User: The target is the protein translation factor SUI1 homolog from green plants (Viridiplantae).
Target sequence: MSDLSAQTPSAFDPFADANAGDSGAGAKDYVHVRVQQRNGRKCLTTVQGLKKEFSYNKILKDLKKEFCCNGTVVQDPELGQVIQLQGDQRKNVSTFLIQAGIVKKEYIKIHGF
Starting nanobody, numbered sequentially: QVQLVESGGGLVQAGGSLRLSCAASGRIDSIYVMGWFRQAPGKERDIVAAISWSGDRTYYADSVKGRFTISRDNAKNTVYLQMNSLKPEDTAVYYCNAGAFYGGSWYPLESWGQGTQVTVSS

Co-folded model of the target and the binder:
Amino acid sequence: MSDLSAQTPSAFDPFADANAGDSGAGAKDYVHVRVQQRNGRKCLTTVQGLKKEFSYNKILKDLKKEFCCNGTVVQDPELGQVIQLQGDQRKNVSTFLIQAGIVKKEYIKIHGF
Amino acid sequence: QVQLVESGGGLVQAGGSLRLSCAASGRIDSIYVMGWFRQAPGKERDIVAAISWSGDRTYYADSVKGRFTISRDNAKNTVYLQMNSLKPEDTAVYYCNAGAFYGGSWYPLESWGQGTQVTVSS
């Protein structure tokens, strides 16, 4: 099948340390990553609590591309915008958000079924 | 909630200089990286330079390294782009925004300003 040498991205993220750095003070709002079982064996992953100022559509577009899954942003009267991804993407989306510096690791909570 | 307003553009001859300003009207969360972008007609909006909240980390696109300098003044809630040795290919609308930068992609705040036009004549 694929015997490609390991793909080493030529671009690296010059802000990797800054993404992990100065952002922890004061914020108490958590991002919640949950799985909801749908009919049958299908499930959805939901992401709740991202900062409202972010472009959720840009984040969603890249999540769908990266994880090869469907997804949408839904509006909830109490929770605001919630990202939904098809399948159990809890680990994938949590890793992405932390590495991108969109959420600090200590402010993300991953929930079970 | 955060509004960013660009200014300082204009018409300048090649070899000249301009200083762009990006004023924020609200509080900027320290998680955000601040960036300058440009968009020439028919092209996508590309990152030009970025600066961390603390100011200790910067990024420059290869096409502007050595000519442009990004800086910030947290007391004035303002980010600057000093553009020296301008070339006709620097002609574009320049925007600032905040967000996250990861894996070669920018994850911007939802709102963009109107931008400021920079035109470099030969």

Reply: Every structure and outcome here is predicted, with no input from binding measurements.

User: For the first round, should I31Q+P108D be avoided?

Reply: Not necessarily; it's predicted to be neutral. In CDR1, binder Ile31 rests against target Lys51, whereas Gln31 reaches Lys104 and hydrogen-bonds to the Gly101 backbone. In CDR3, Asp108 loses the proline's contacts with target Ser55 and Lys58. Gains and losses may cancel, and the starting design remains the current lead.

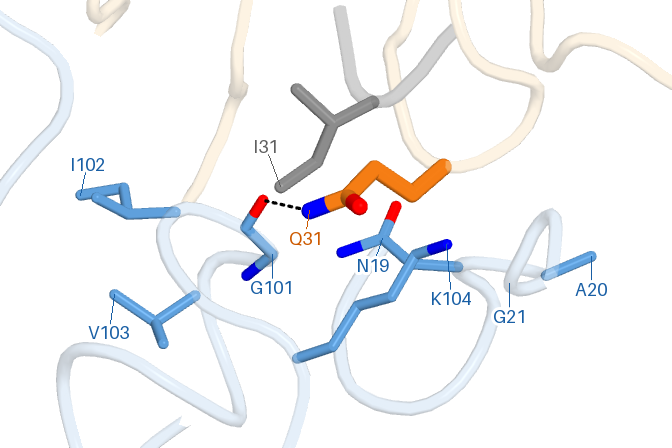
I31Q near target Gly101 and Lys104, with the old side chain gray, the new one orange and target residues blue. Here and below, any dashes link polar atoms that lie close in one sampled model; the text goes by what most predictions agree on, which may be fewer bonds.

User: Tell me whether A50M+Y107L gains or loses affinity.

Reply: It loses a great deal of predicted affinity, and no reliable complex emerges. In the lead, binder Ala50 touches target Phe15, while binder Tyr107 lies against Lys58, Ile59, Phe96 and Ile102 and hydrogen-bonds to Asp62. Leucine cannot make that bond, and methionine may crowd Phe15; either swap could be responsible.

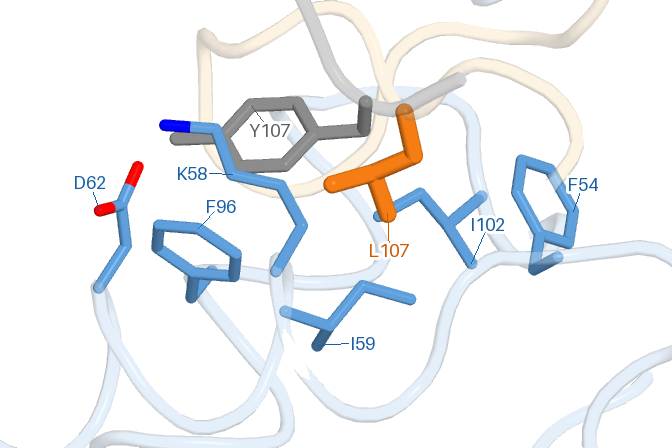
Y107L laid onto the earlier pose, near target Ile59, Asp62 and Phe96.

User: Does W53H+E110G hurt binding?

Reply: No, it's predicted to help, and this becomes the current lead. Binder position 53, in CDR2, has no lasting target contact with either side chain. Gly110 gives up the glutamate's hydrogen bond to target Ser55 but keeps the backbone bond to Glu53. The pose shifts, and binder Asp29 switches its salt bridge from target Lys51 to Lys104. Removing a negative charge near Glu53 may help, though neither swap is tested alone.

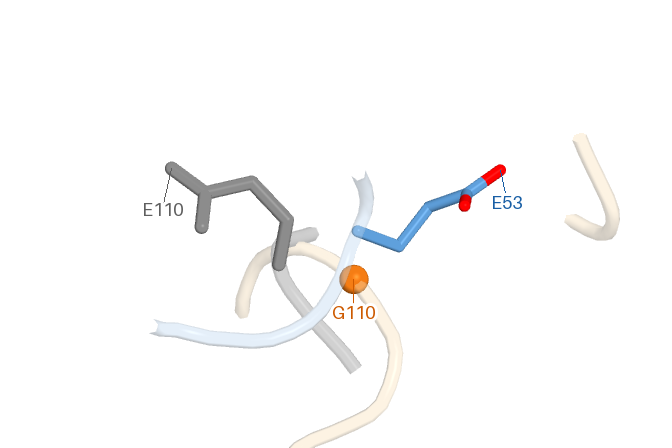
E110G beside target Glu53, with the old binder laid onto the new pose.

User: Does V33I sacrifice binding strength?

Reply: No, predicted strength is preserved. Valine and isoleucine at this CDR1 position both sit against target Phe15, so the extra carbon seems to fit without adding anything. The lead keeps Val33.

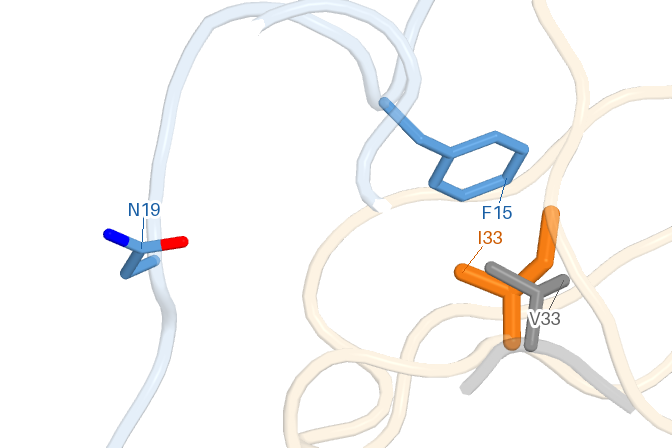
V33I with target Phe15 and Asn19.

User: Does S30I+I31P hold on to the target more tightly?

Reply: Seemingly not; its predicted grip loosens drastically, leaving no trustworthy pose. In the lead, binder Ser30 grazes target Asp22, Gly24 and Lys104, and Ile31 now leans on Val103 and Lys104. Isoleucine may suit that polar spot poorly, or proline may distort CDR1.

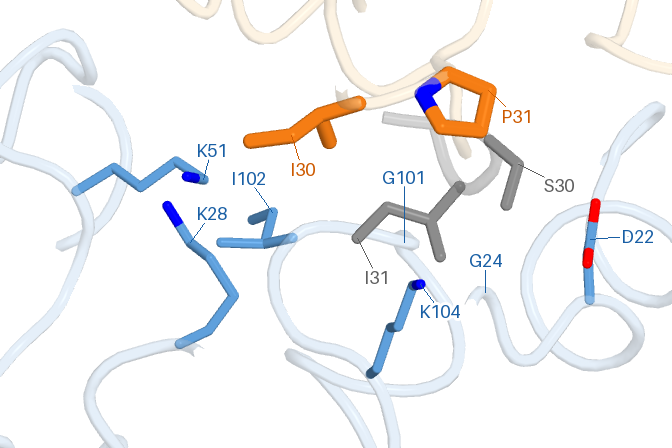
S30I+I31P laid onto the earlier pose, near target Asp22, Gly24 and Lys104.

User: Does I31V strengthen binding?

Reply: No, modelled binding gets much weaker. Binder Val31 loses the isoleucine's contacts with target Val103 and Lys104 and only brushes Gly101. The pose moves, and binder Asp29 loses its salt bridge to Lys104. Valine is probably too short here, which would fit the longer glutamine being tolerated earlier.

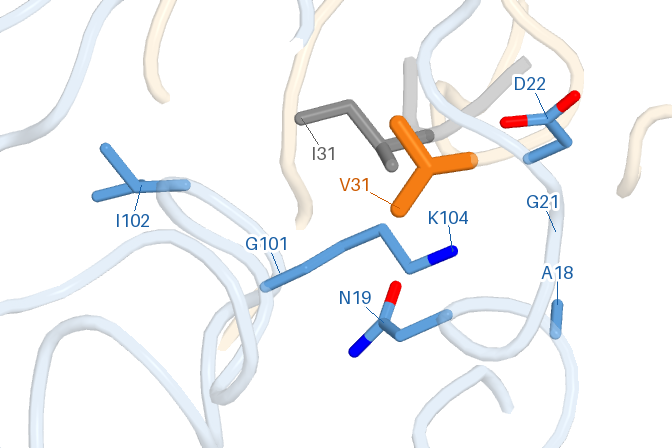
I31V near target Gly101, Ile102 and Lys104.

User: Should D29I+R57K be avoided?

Reply: Yes, predicted binding drops sharply, with no dependable placement on the target. In the lead, binder Asp29 pairs with target Lys104, while Arg57 in CDR2 lies against Phe15 and pairs with Asp17. Isoleucine removes a charge; lysine keeps one but lacks arginine's flat end for resting on a ring. Their effects can't be separated.

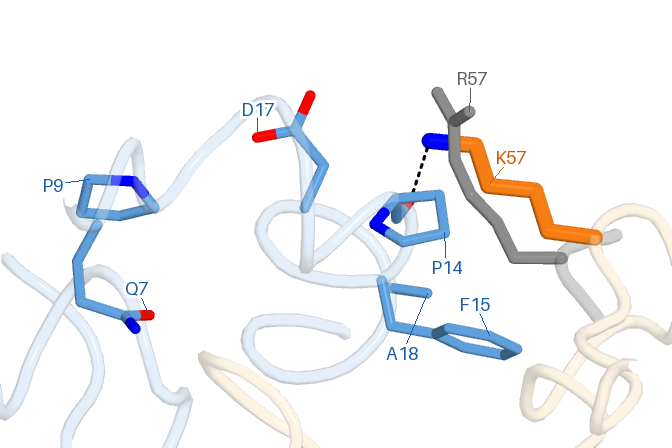
R57K near target Phe15 and Asp17.

User: Tell me whether I31L+H53Y gains or loses affinity.

Reply: Neither; computed affinity is about the same, so the lead stays. Binder Leu31 keeps the contacts with target Val103 and Lys104 and adds Gly101, again suggesting that reach matters. Tyr53, like histidine, finds no regular partner. The salt bridge from binder Asp29 to Lys104 disappears, so it appears dispensable.

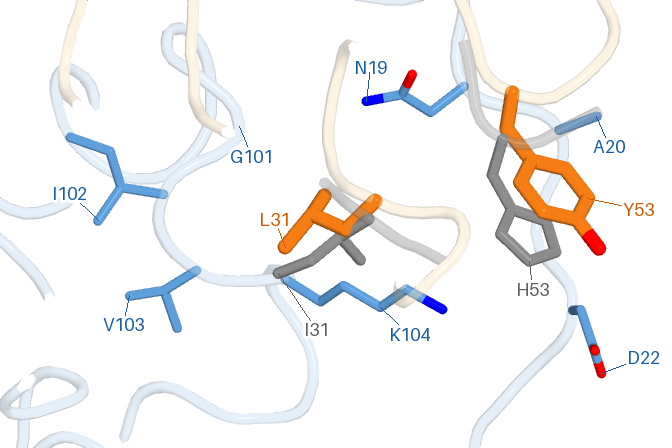
I31L+H53Y with target Gly101, Val103 and Lys104.

User: Does Y32R hurt binding?

Reply: Yes, it's predicted to hurt badly, and the binder finds no convincing pose. Its Tyr32, in CDR1, normally nestles against target Lys51 and Phe54. An aromatic ring suits both the lysine's hydrocarbon stem and the phenylalanine, whereas arginine probably fits less well and brings a positive charge close to another.

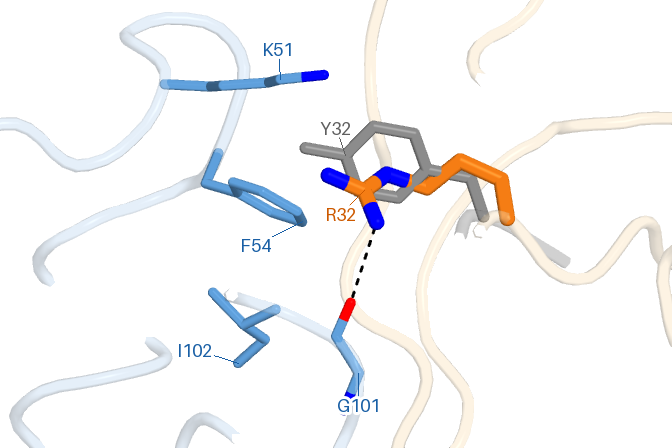
Y32R beside target Lys51 and Phe54.

User: Does S30H+A100M sacrifice binding strength?

Reply: Yes, a lot of predicted strength is sacrificed, and the pose becomes uncertain. Binder Ser30 only skims the target, as does binder Ala100 in CDR3, beside target Ala100, Gly101 and Ile102. Both replacements are bulkier, so either may lack room.

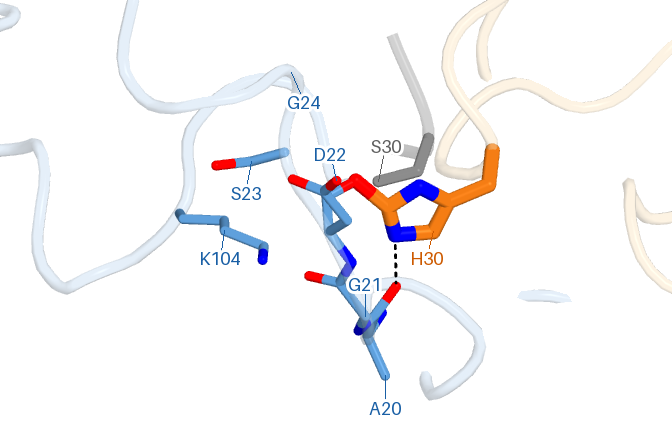
S30H near target Asp22, Gly24 and Lys104.

User: Does G103A+G110R hold on more tightly?

Reply: Seemingly not; its modelled grip loosens. Binder Ala103, like glycine, hardly reaches target Asp13. Arg110 keeps the backbone bond to target Glu53, adds a hydrogen bond to the Lys52 backbone and touches Phe54 and Ser55. Meanwhile, binder Asp29 returns to target Lys51 and Ile31 leaves Lys104. This may undo the earlier favorable shift, but neither swap is isolated.

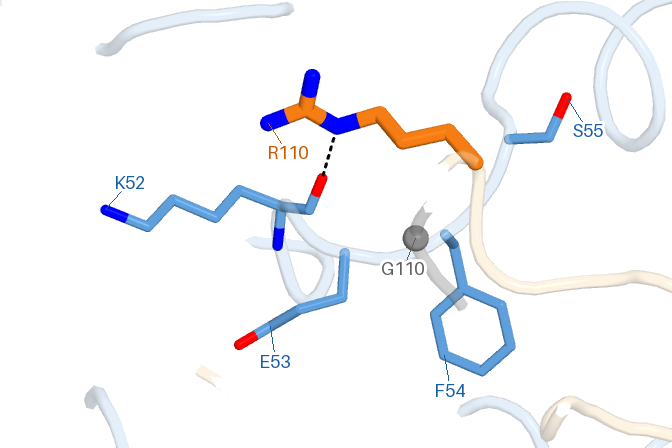
G110R along target Lys52 to Ser55, with the old binder laid onto the new pose.

User: Does Y102N+P108R strengthen binding?

Reply: No, it's expected to be far weaker, with no credible binding arrangement. Binder Tyr102 spans target Asp13, Phe96, Gln99 and Ala100 and hydrogen-bonds to Gln99, a surface asparagine is too small to cover. Pro108 has only glancing contacts in the lead, making the tyrosine the likelier loss, though arginine could also disturb CDR3.

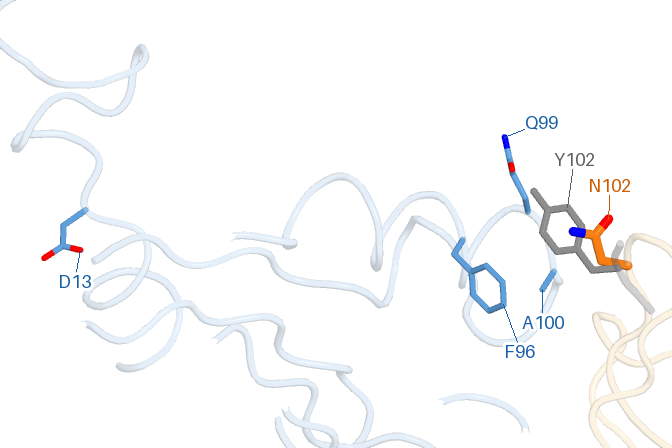
Y102N with target Asp13, Phe96, Gln99 and Ala100.

User: Should A100Q be avoided?

Reply: Yes, predicted binding drops. Where alanine makes faint contact, binder Gln100 presses on target Gly101 and hydrogen-bonds to its backbone. However, binder Ile31 loses target Val103, and Asp29 loses Lys104. The added bulk may displace CDR1, consistent with the poor result for the pair containing methionine here.

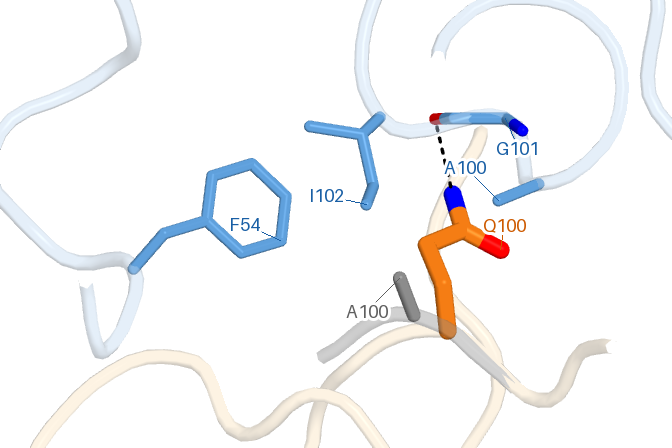
A100Q near target Gly101 and Ile102.

User: Tell me whether G103R gains or loses affinity.

Reply: It gains predicted affinity and becomes the current lead. Binder Gly103 scarcely meets target Phe12 and Asp13, but arginine extends to a salt bridge with Glu66. Binder Tyr107 also regains contact with target Phe96, lost in the earlier shift. Length and positive charge, which alanine lacks, plausibly explain the gain.

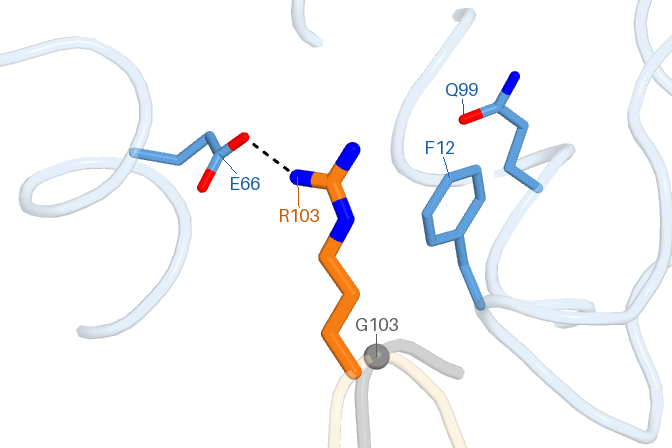
G103R with target Phe12, Glu66 and Gln99.

User: Does I28T hurt binding?

Reply: Yes, it hurts modelled binding, although neither residue at this CDR1 position consistently touches the target. Binder Tyr32 loses target Phe54, and binder Tyr59 loses Pro14. Isoleucine may support the loop's shape, but direct contacts don't explain the result.

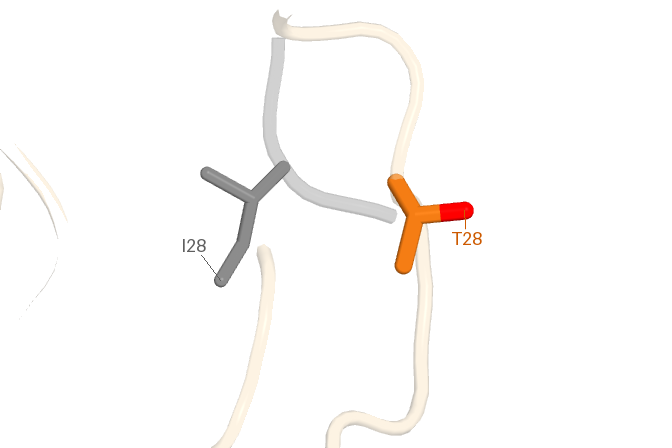
I28T, with no target residue close enough to be drawn.

User: Does F101M+Y107K sacrifice binding strength?

Reply: Yes, predicted strength falls steeply, and no well-defined complex remains. Binder Phe101 normally meets target Phe15, while Tyr107 sits among Phe54, Lys58, Ile59, Phe96 and Ile102, bonded to Asp62. Both CDR3 rings are removed, and lysine would bring charge into a largely hydrophobic pocket. Either change could account for it.

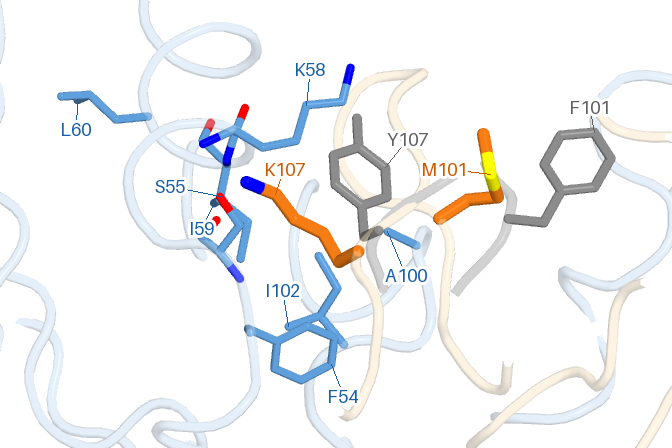
F101M+Y107K laid onto the earlier pose, near target Phe54, Lys58, Ile59 and Ile102.

User: Does S52N hold on more tightly?

Reply: Seemingly yes; predicted binding improves, making this the current lead. Serine and asparagine at this CDR2 position both contact target Phe15. The larger amide may cover the ring better, but no new contact accounts for the gain.

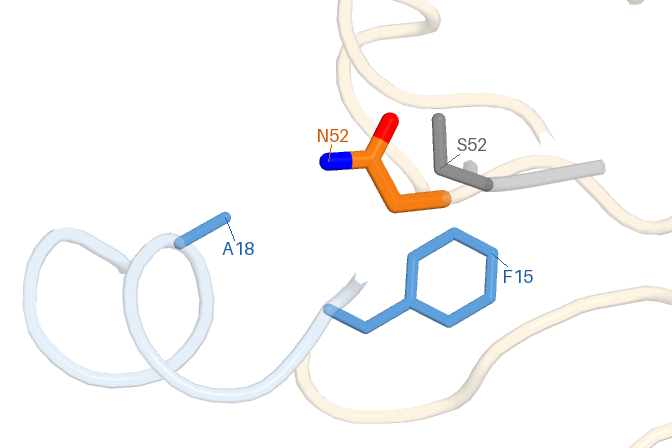
S52N beside target Phe15 and Ala18.

User: Which design is best overall?

Reply: The one carrying S52N+W53H+G103R+E110G. It is predicted to bind far better than the start, with a confidently modelled interface.
Final sequence: QVQLVESGGGLVQAGGSLRLSCAASGRIDSIYVMGWFRQAPGKERDIVAAINHSGDRTYYADSVKGRFTISRDNAKNTVYLQMNSLKPEDTAVYYCNAGAFYRGSWYPLGSWGQGTQVTVSS

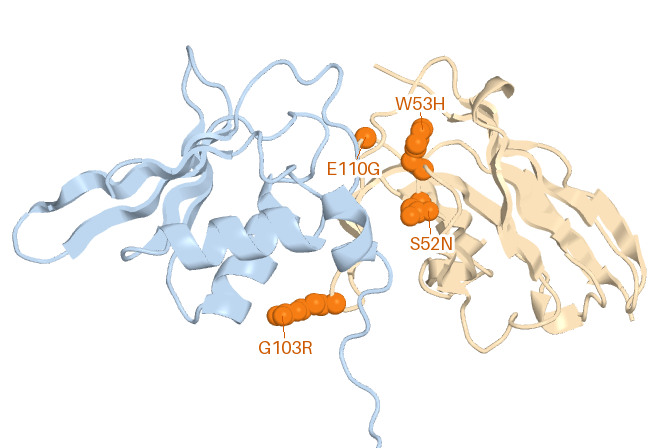
The whole final complex, with the target pale blue, the binder pale orange and side chains that differ from the start as orange spheres.

User: What does this target want from a binder?

Reply: The predictions favor enclosing target Phe15 with binder Val33, Ala50, Asn52, Arg57, Tyr59 and Phe101. They also favor tyrosines at binder 107, filling the pocket beside target Asp62; at 102, against Phe96 and Gln99; and at 32, against Lys51 and Phe54. Only Tyr32's importance is shown by a single swap.

Binder 103 benefits from a long, positive side chain reaching target Glu66. Position 31 seems to need the reach of isoleucine or leucine, and position 100 a small residue. Ile28 is worth keeping, and Gly110, introduced together with His53, retains the backbone bond to target Glu53.

The predictions argue against removing those aromatic rings, shortening residue 31 or enlarging residue 100, and paired swaps cast doubt on bulk at 30 and 50. A new hydrogen bond alone is no assurance of better predicted binding, since it can come at the expense of contacts elsewhere.